# Side-chain swaps in a minibinder against a GntR-type domain

A methionine flanked by other nonpolar side chains marked the binding site on the target, an HTH gntR-type domain-containing protein from Bacillota. A neighbouring loop and a helix bearing acidic residues completed the surface.

Target sequence: MIQVDVRSRVPIYEQIINSIKQMSISGVLLPNEKLPSVRELAKDMTINPNTIQKAYQELERQGIIYIKRGQGTFINPDIKAKNKEEKMANLKEIISNIVVESIYLGISKEELIEIIKNIYEKNQVQ

Starting minibinder, 63 residues: YDDEDDDEDDDDDYNWSNNQIALAIARWFLRRASAGSGPDSPRRRQELLQYIEMVERRQRRRQ

All structures and binding outcomes were computed predictions, not measurements. Each mutant was made from the current lead and compared with it.

## The nonpolar centre

The p.Asn18Thr/p.Ile21Phe/p.Arg44Ser mutant gave poorer predicted binding than the starting design and was dropped. On the binder's second helix, Arg44 had hydrogen-bonded to the backbone of target Val28, rested against Leu30 and formed a salt bridge with Glu33. The short, neutral serine kept none of this, a plausible cause of the decline. On the binder's first helix, Phe21 retained the isoleucine's contacts with target Ile16, Ser19 and Met45 but lost Gln15, while Thr18 made its backbone hydrogen bond to target Gln15 instead of Ser19. The binder also shifted, so the effects could not be separated.

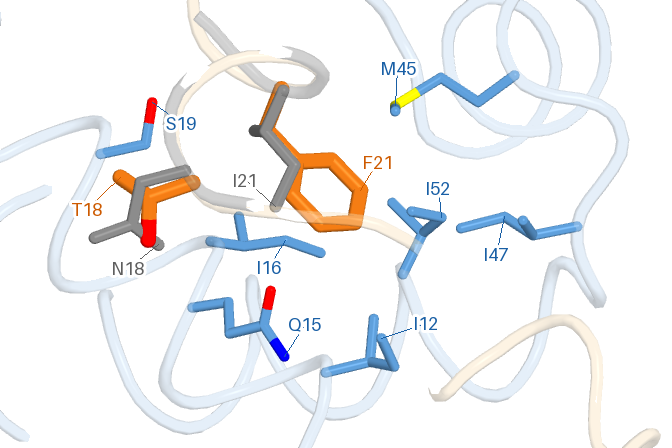
The p.Asn18Thr/p.Ile21Phe swaps near target Gln15, Ile16, Ser19 and Met45, with old side chains in gray, new ones in orange and target residues in blue. The close-ups each come from a single predicted structure, whose polar contacts are dashed; a bond that most other predictions lack is treated as absent in the text.

The modelled affinity of p.Ile25Gly/p.Arg32Gln/p.Leu48Asp was far lower than that of the current lead, and the mutant could not be placed reliably on the target. Binder Ile25 had nestled against target Ile20, Met23 and Leu41. Glycine offers no side chain to such a patch and tends to loosen helices. Binder Arg32 had hydrogen-bonded to the backbone of target Lys34. Binder Leu48 had only grazed target Val28, although a charge in its place may have disturbed the binder's fold.

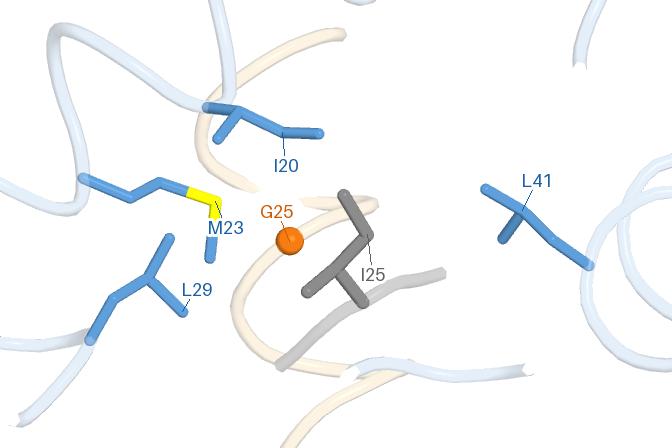
The p.Ile25Gly swap, overlaid on the earlier pose, with target Ile20, Met23, Leu29 and Leu41.

Against the current lead, p.Ile21Trp/p.Arg32Asp lost on predicted binding. No dependable complex emerged, leaving only the old contacts to interpret. Tryptophan may have been too bulky for the space that binder Ile21 occupied between target Ile16 and Met45. Aspartate at binder position 32 could not donate arginine's hydrogen bond to the target backbone. The starting design remained the lead.

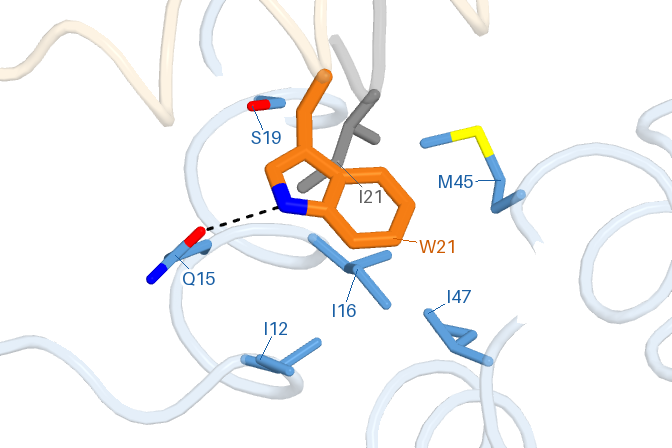
The p.Ile21Trp swap among target Gln15, Ile16, Ser19 and Met45.

## The target's loops

Swapping in p.Asp6Pro/p.Phe29Gln was predicted to make a stronger binder, and this mutant became the current lead. Binder Phe29 had lain across target Leu29, Glu33, Lys34 and Leu35. Glutamine stayed against target Leu29 and Glu33 and added a hydrogen bond to the Lys34 backbone, suggesting that an amide suited the loop's exposed main chain. The gain came even though binder Arg32 now sat near the like charge of target Lys34. Binder position 6 had no lasting target contact before or after, but an indirect contribution from proline could not be excluded.

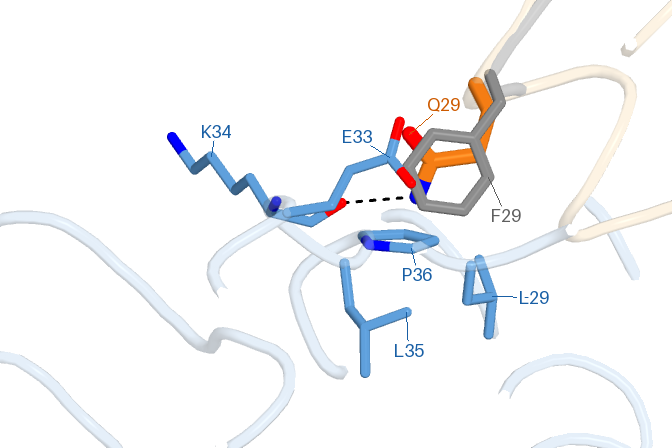
The p.Phe29Gln swap beside target Leu29, Glu33, Lys34 and Leu35.

For p.Pro6Val/p.Tyr14Val/p.Arg31Asp, the computed result was poorer binding, and the lead was unchanged. Binder Tyr14 had covered target Arg9, Val10 and Pro11, whereas the smaller valine met only Ile12. Aspartate at binder position 31 removed a salt bridge to target Asp44. Either loss could have mattered. Binder position 6 again stayed out of the interface.

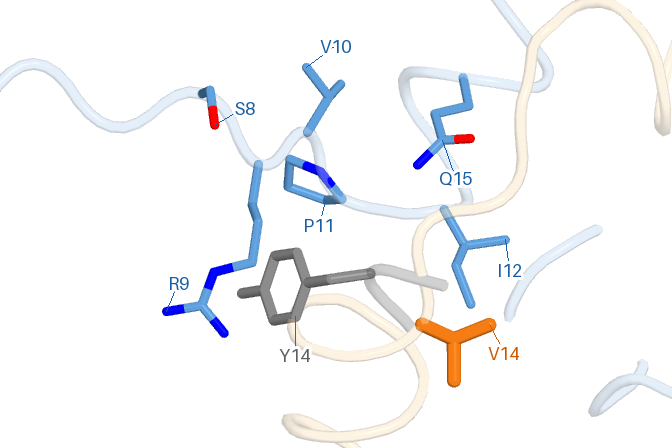
The p.Tyr14Val swap near target Arg9, Val10, Pro11 and Ile12.

The p.Asp13Ser/p.Ala22Pro/p.Arg44Glu mutant had a far lower expected affinity than the current lead and was discarded. Binder Glu44 gave up the arginine's hold on the loop and brought a negative charge close to target Glu33. Binder Pro22 still touched target Ser19 and Met23, but the backbone hydrogen bond to Ser19 was gone, and proline may have strained the helix. Binder Ser13 lost a main-chain hydrogen bond with target Ile12. The binder moved, and its Gln29 left target Leu29 while gaining a hydrogen bond to Glu33.

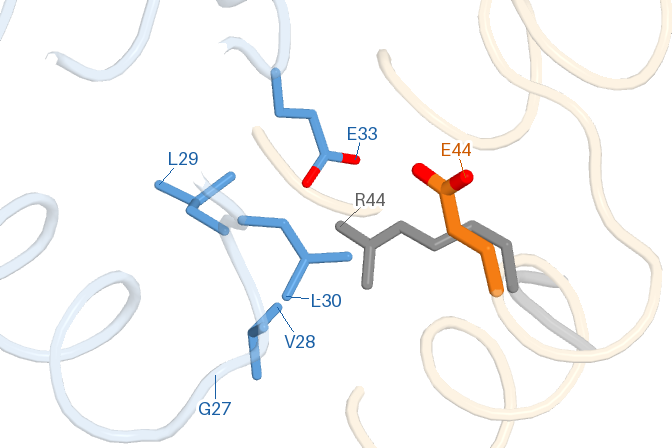
The p.Arg44Glu swap beside target Val28, Leu30 and Glu33.

## The acidic helix and the surface around target Met23

Compared with the current lead, p.Asn18Ser/p.Trp28Arg roughly tied on predicted binding and was not kept. Binder Trp28 had spread over target Lys34, Leu35, Pro36 and Glu40. Arginine still lay along Pro36 and Glu40 and formed salt bridges with target Glu40 and Asp44. In the shifted complex, binder Arg32 also paired with target Glu40. Binder Ser18, however, lost the backbone hydrogen bond to target Ser19 and only brushed the surface. The new charge pairs may have offset the lost contacts.

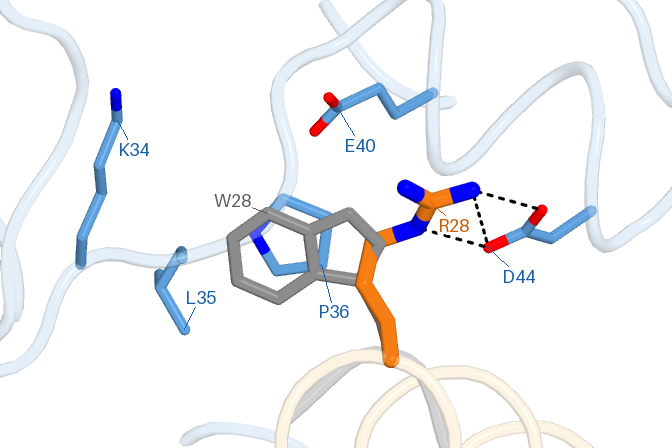
The p.Trp28Arg swap with target Pro36, Glu40 and Asp44.

Introducing p.Glu8Lys/p.Leu48Gln/p.Tyr51Pro left a far weaker predicted binder, with no trustworthy bound arrangement. Binder Tyr51 had covered target Met23 and Val28. Proline removed that aromatic surface and probably disrupted the second helix. Binder Glu8 and Leu48 had made no persistent target contacts, so any effect of replacing them was presumably indirect. The lead stood.

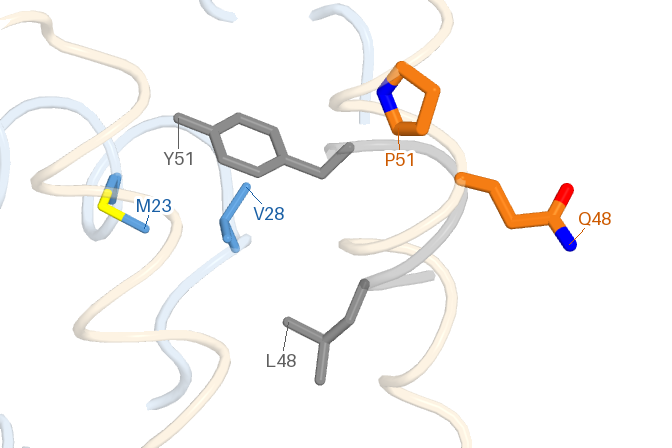
The p.Leu48Gln/p.Tyr51Pro swaps, overlaid on the earlier pose, with target Met23 and Val28.

The p.Ala22Lys/p.Trp28Arg/p.Gln29Leu mutant gave improved predicted binding and became the current lead. Binder Lys22 reached farther than alanine, lying along target Ser19, Gln22 and Met23 and hydrogen-bonding to Gln22. Binder Arg28 again paired with target Glu40 and Asp44, while binder Arg31 lost its bridge to Asp44. Binder Leu29 touched only target Glu33, and the hydrogen bond to the target's Lys34 backbone passed to binder Arg32. Because Arg28 had previously appeared in a tie, the lysine was a plausible contributor, but no mutant isolated it.

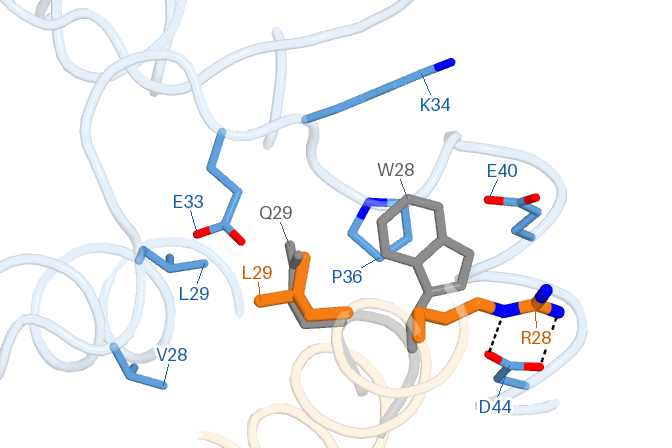
The p.Trp28Arg/p.Gln29Leu swaps near target Glu33, Lys34, Pro36, Glu40 and Asp44.

The computed affinity of p.Ser17Asn/p.Arg28Trp/p.Arg32Gln was about the same as that of the current lead, which was retained. Binder Trp28 exchanged the arginine's salt bridges for packing across target Lys34, Leu35, Pro36 and Glu40. As the binder resettled, its Arg31 recovered the bridge to target Asp44. Binder Asn17 kept serine's hydrogen bond to target Gln15 and added packing there. Binder Gln32 made no sustained contact, suggesting that Arg32 was dispensable in this setting.

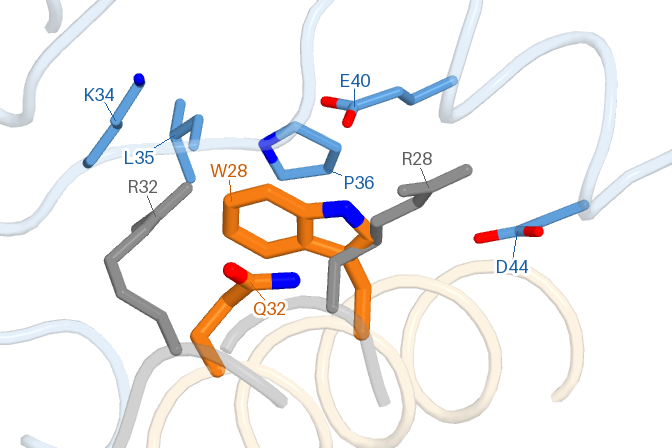
The p.Arg28Trp/p.Arg32Gln swaps with target Lys34, Leu35, Pro36, Glu40 and Asp44.

Against the current lead, p.Asp13Ala/p.Ser17Asn/p.Arg28Trp came out about level in modelled binding and was not carried forward. Binder Trp28 covered the same patch and also hydrogen-bonded to target Glu40, and binder Arg31 again took over target Asp44. These gains may have balanced the losses, which included binder Arg32's hydrogen bond and binder Ile25's contact with target Pro36. Binder Asn17 scarcely reached target Gln15, and position 13 had no stable contact with either side chain.

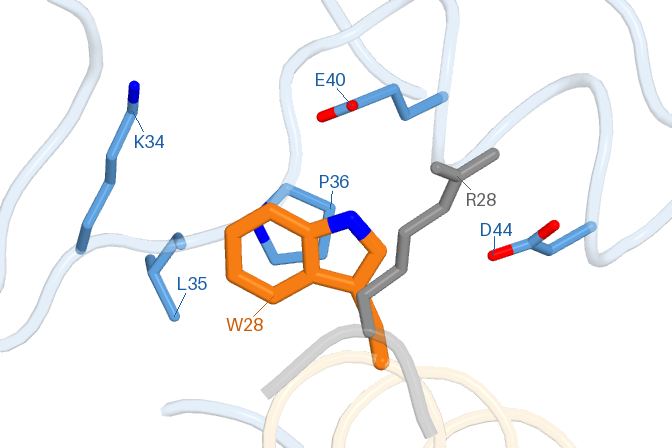
The p.Arg28Trp swap beside target Lys34, Leu35, Pro36 and Glu40.

## The centre and the loop around target Glu33

Swapping in p.Ile21Leu/p.Arg32Gln/p.Arg44Ile was predicted to weaken binding greatly, and no credible pose remained. Leucine preserved the nonpolar character of binder position 21, but its different branching may have fitted less well against target Ile16 and Met45. Isoleucine at binder position 44 could supply neither the hydrogen bond to target Val28 nor the salt bridge to Glu33. Since p.Arg32Gln had been tolerated in another combination, these two swaps seemed the likelier causes.

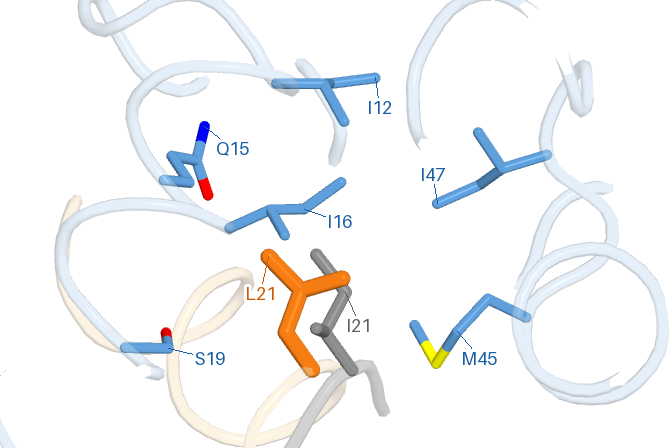
The p.Ile21Leu swap among target Gln15, Ile16, Ser19 and Met45.

For p.Ser17Asn/p.Leu29Arg/p.Tyr51Lys, the prediction was much poorer binding, with the binder's placement uncertain. Binder Asn17 had already appeared in ties, which pointed toward the other swaps. Lysine at binder position 51 was probably a poor substitute for an aromatic ring over target Met23 and Val28. Arginine at binder position 29 might have paired with target Glu33, but might also have been repelled by Lys34.

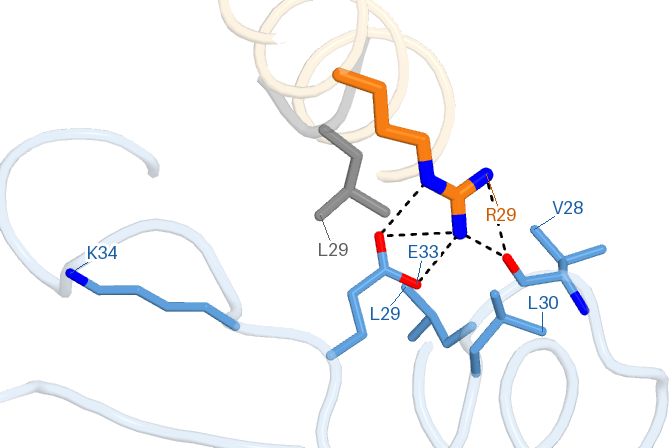
The binder's p.Leu29Arg swap near target Leu29, Leu30, Glu33 and Lys34.

The expected affinity of p.Lys22Trp/p.Ala24Asn/p.Arg44Tyr fell far below that of the current lead, which again stayed in place. With no well-defined complex, the causes could only be inferred. Tryptophan replaced the flexible lysine that had bonded to target Gln22. Asparagine put a larger, polar group where binder Ala24 had just skimmed target Leu41, Asp44 and Met45. Tyrosine, like every earlier replacement of binder Arg44, lacked a positive charge for target Glu33.

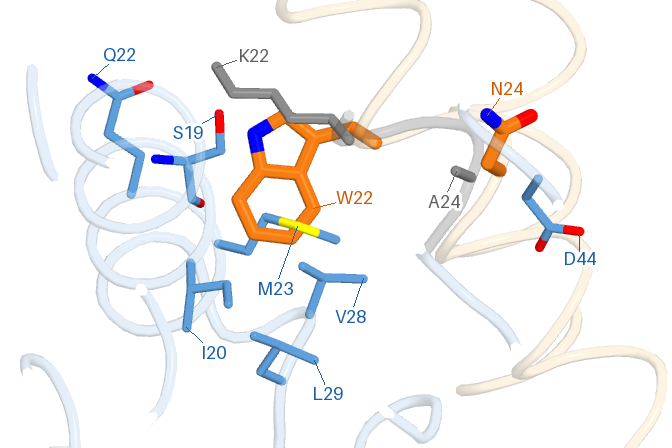
The p.Lys22Trp/p.Ala24Asn swaps, overlaid on the earlier pose, with target Ser19, Gln22, Met23 and Asp44.

## Target Gln15 and the acidic helix

Relative to the current lead, p.Ser17Asn/p.Arg28Trp approximately tied on computed binding and was set aside. Binder Asn17 both touched and hydrogen-bonded to target Gln15. Binder Trp28 again traded salt bridges for broader packing and a hydrogen bond to target Glu40. The pose changed, separating binder Tyr14 from target Arg9 and binder Ile25 from target Pro36, and breaking binder Arg32's hydrogen bond. Gains and losses apparently cancelled.

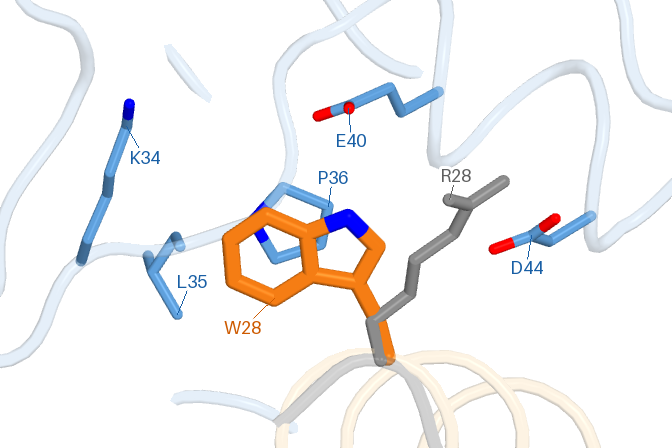
The p.Arg28Trp swap with target Lys34, Pro36, Glu40 and Asp44.

Introducing p.Asp13Ala/p.Ser17Asn/p.Arg62Leu produced a stronger predicted binder, which became the lead. Binder Asn17 rested against target Gln15 without serine's hydrogen bond. Binder Tyr14 left target Arg9 and met Gln15, and binder Ala24 settled against target Met45. Binder positions 13 and 62 made no consistent target contact before or after. The contacts did not clearly explain the gain, and no single swap could be credited.

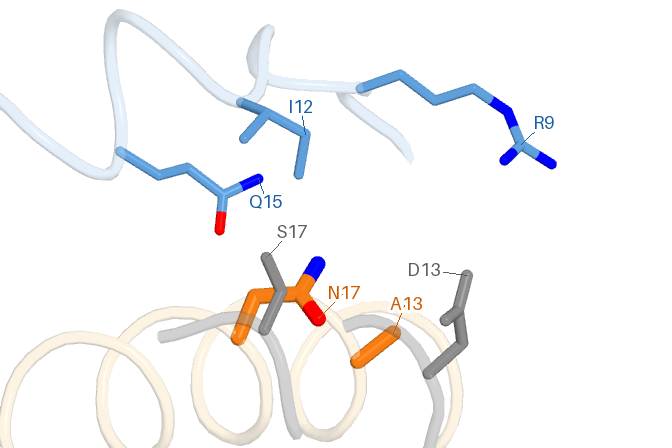
The p.Asp13Ala/p.Ser17Asn swaps near target Arg9, Ile12 and Gln15.

## The whole interface

This last mutant was the best design overall and was predicted to bind far better than the start, with a confidently modelled interface. It carried p.Asp6Pro/p.Asp13Ala/p.Ser17Asn/p.Ala22Lys/p.Trp28Arg/p.Phe29Leu/p.Arg62Leu.

Final sequence: YDDEDPDEDDDDAYNWNNNQIKLAIARRLLRRASAGSGPDSPRRRQELLQYIEMVERRQRRLQ

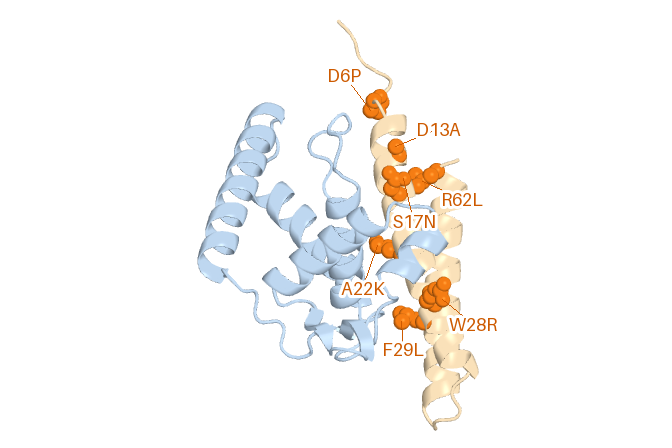
The final complex, with the target in pale blue, the binder in pale orange and side chains that differ from the start as orange spheres.

Because swaps always came in groups, preferences at single positions remained inferences. The predictions favored a nonpolar core: binder Ile21 against target Ile16 and Met45, binder Ile25 against target Ile20, Met23 and Leu41, and binder Tyr51 over target Met23 and Val28. They also favored arginine at binder position 44, where it joined the target's Val28 backbone and Glu33. Every mutant that altered one of these positions fared worse.

Around that core, the favored designs placed binder Lys22 by target Gln22 and kept binder Ala24 small beside target Met45. Binder position 28 accepted either arginine, for target Glu40 and Asp44, or tryptophan, for the surface around target Pro36. Glutamine and leucine each appeared in improved designs at binder position 29, and serine or asparagine at position 17 served target Gln15. Binder Arg32 could bond to the target backbone but was not always needed.

The predictions disfavored designs with a larger or reshaped side chain at binder position 21, glycine at 25, proline within the contacting helices, or acidic residues facing target Glu33 and Asp44.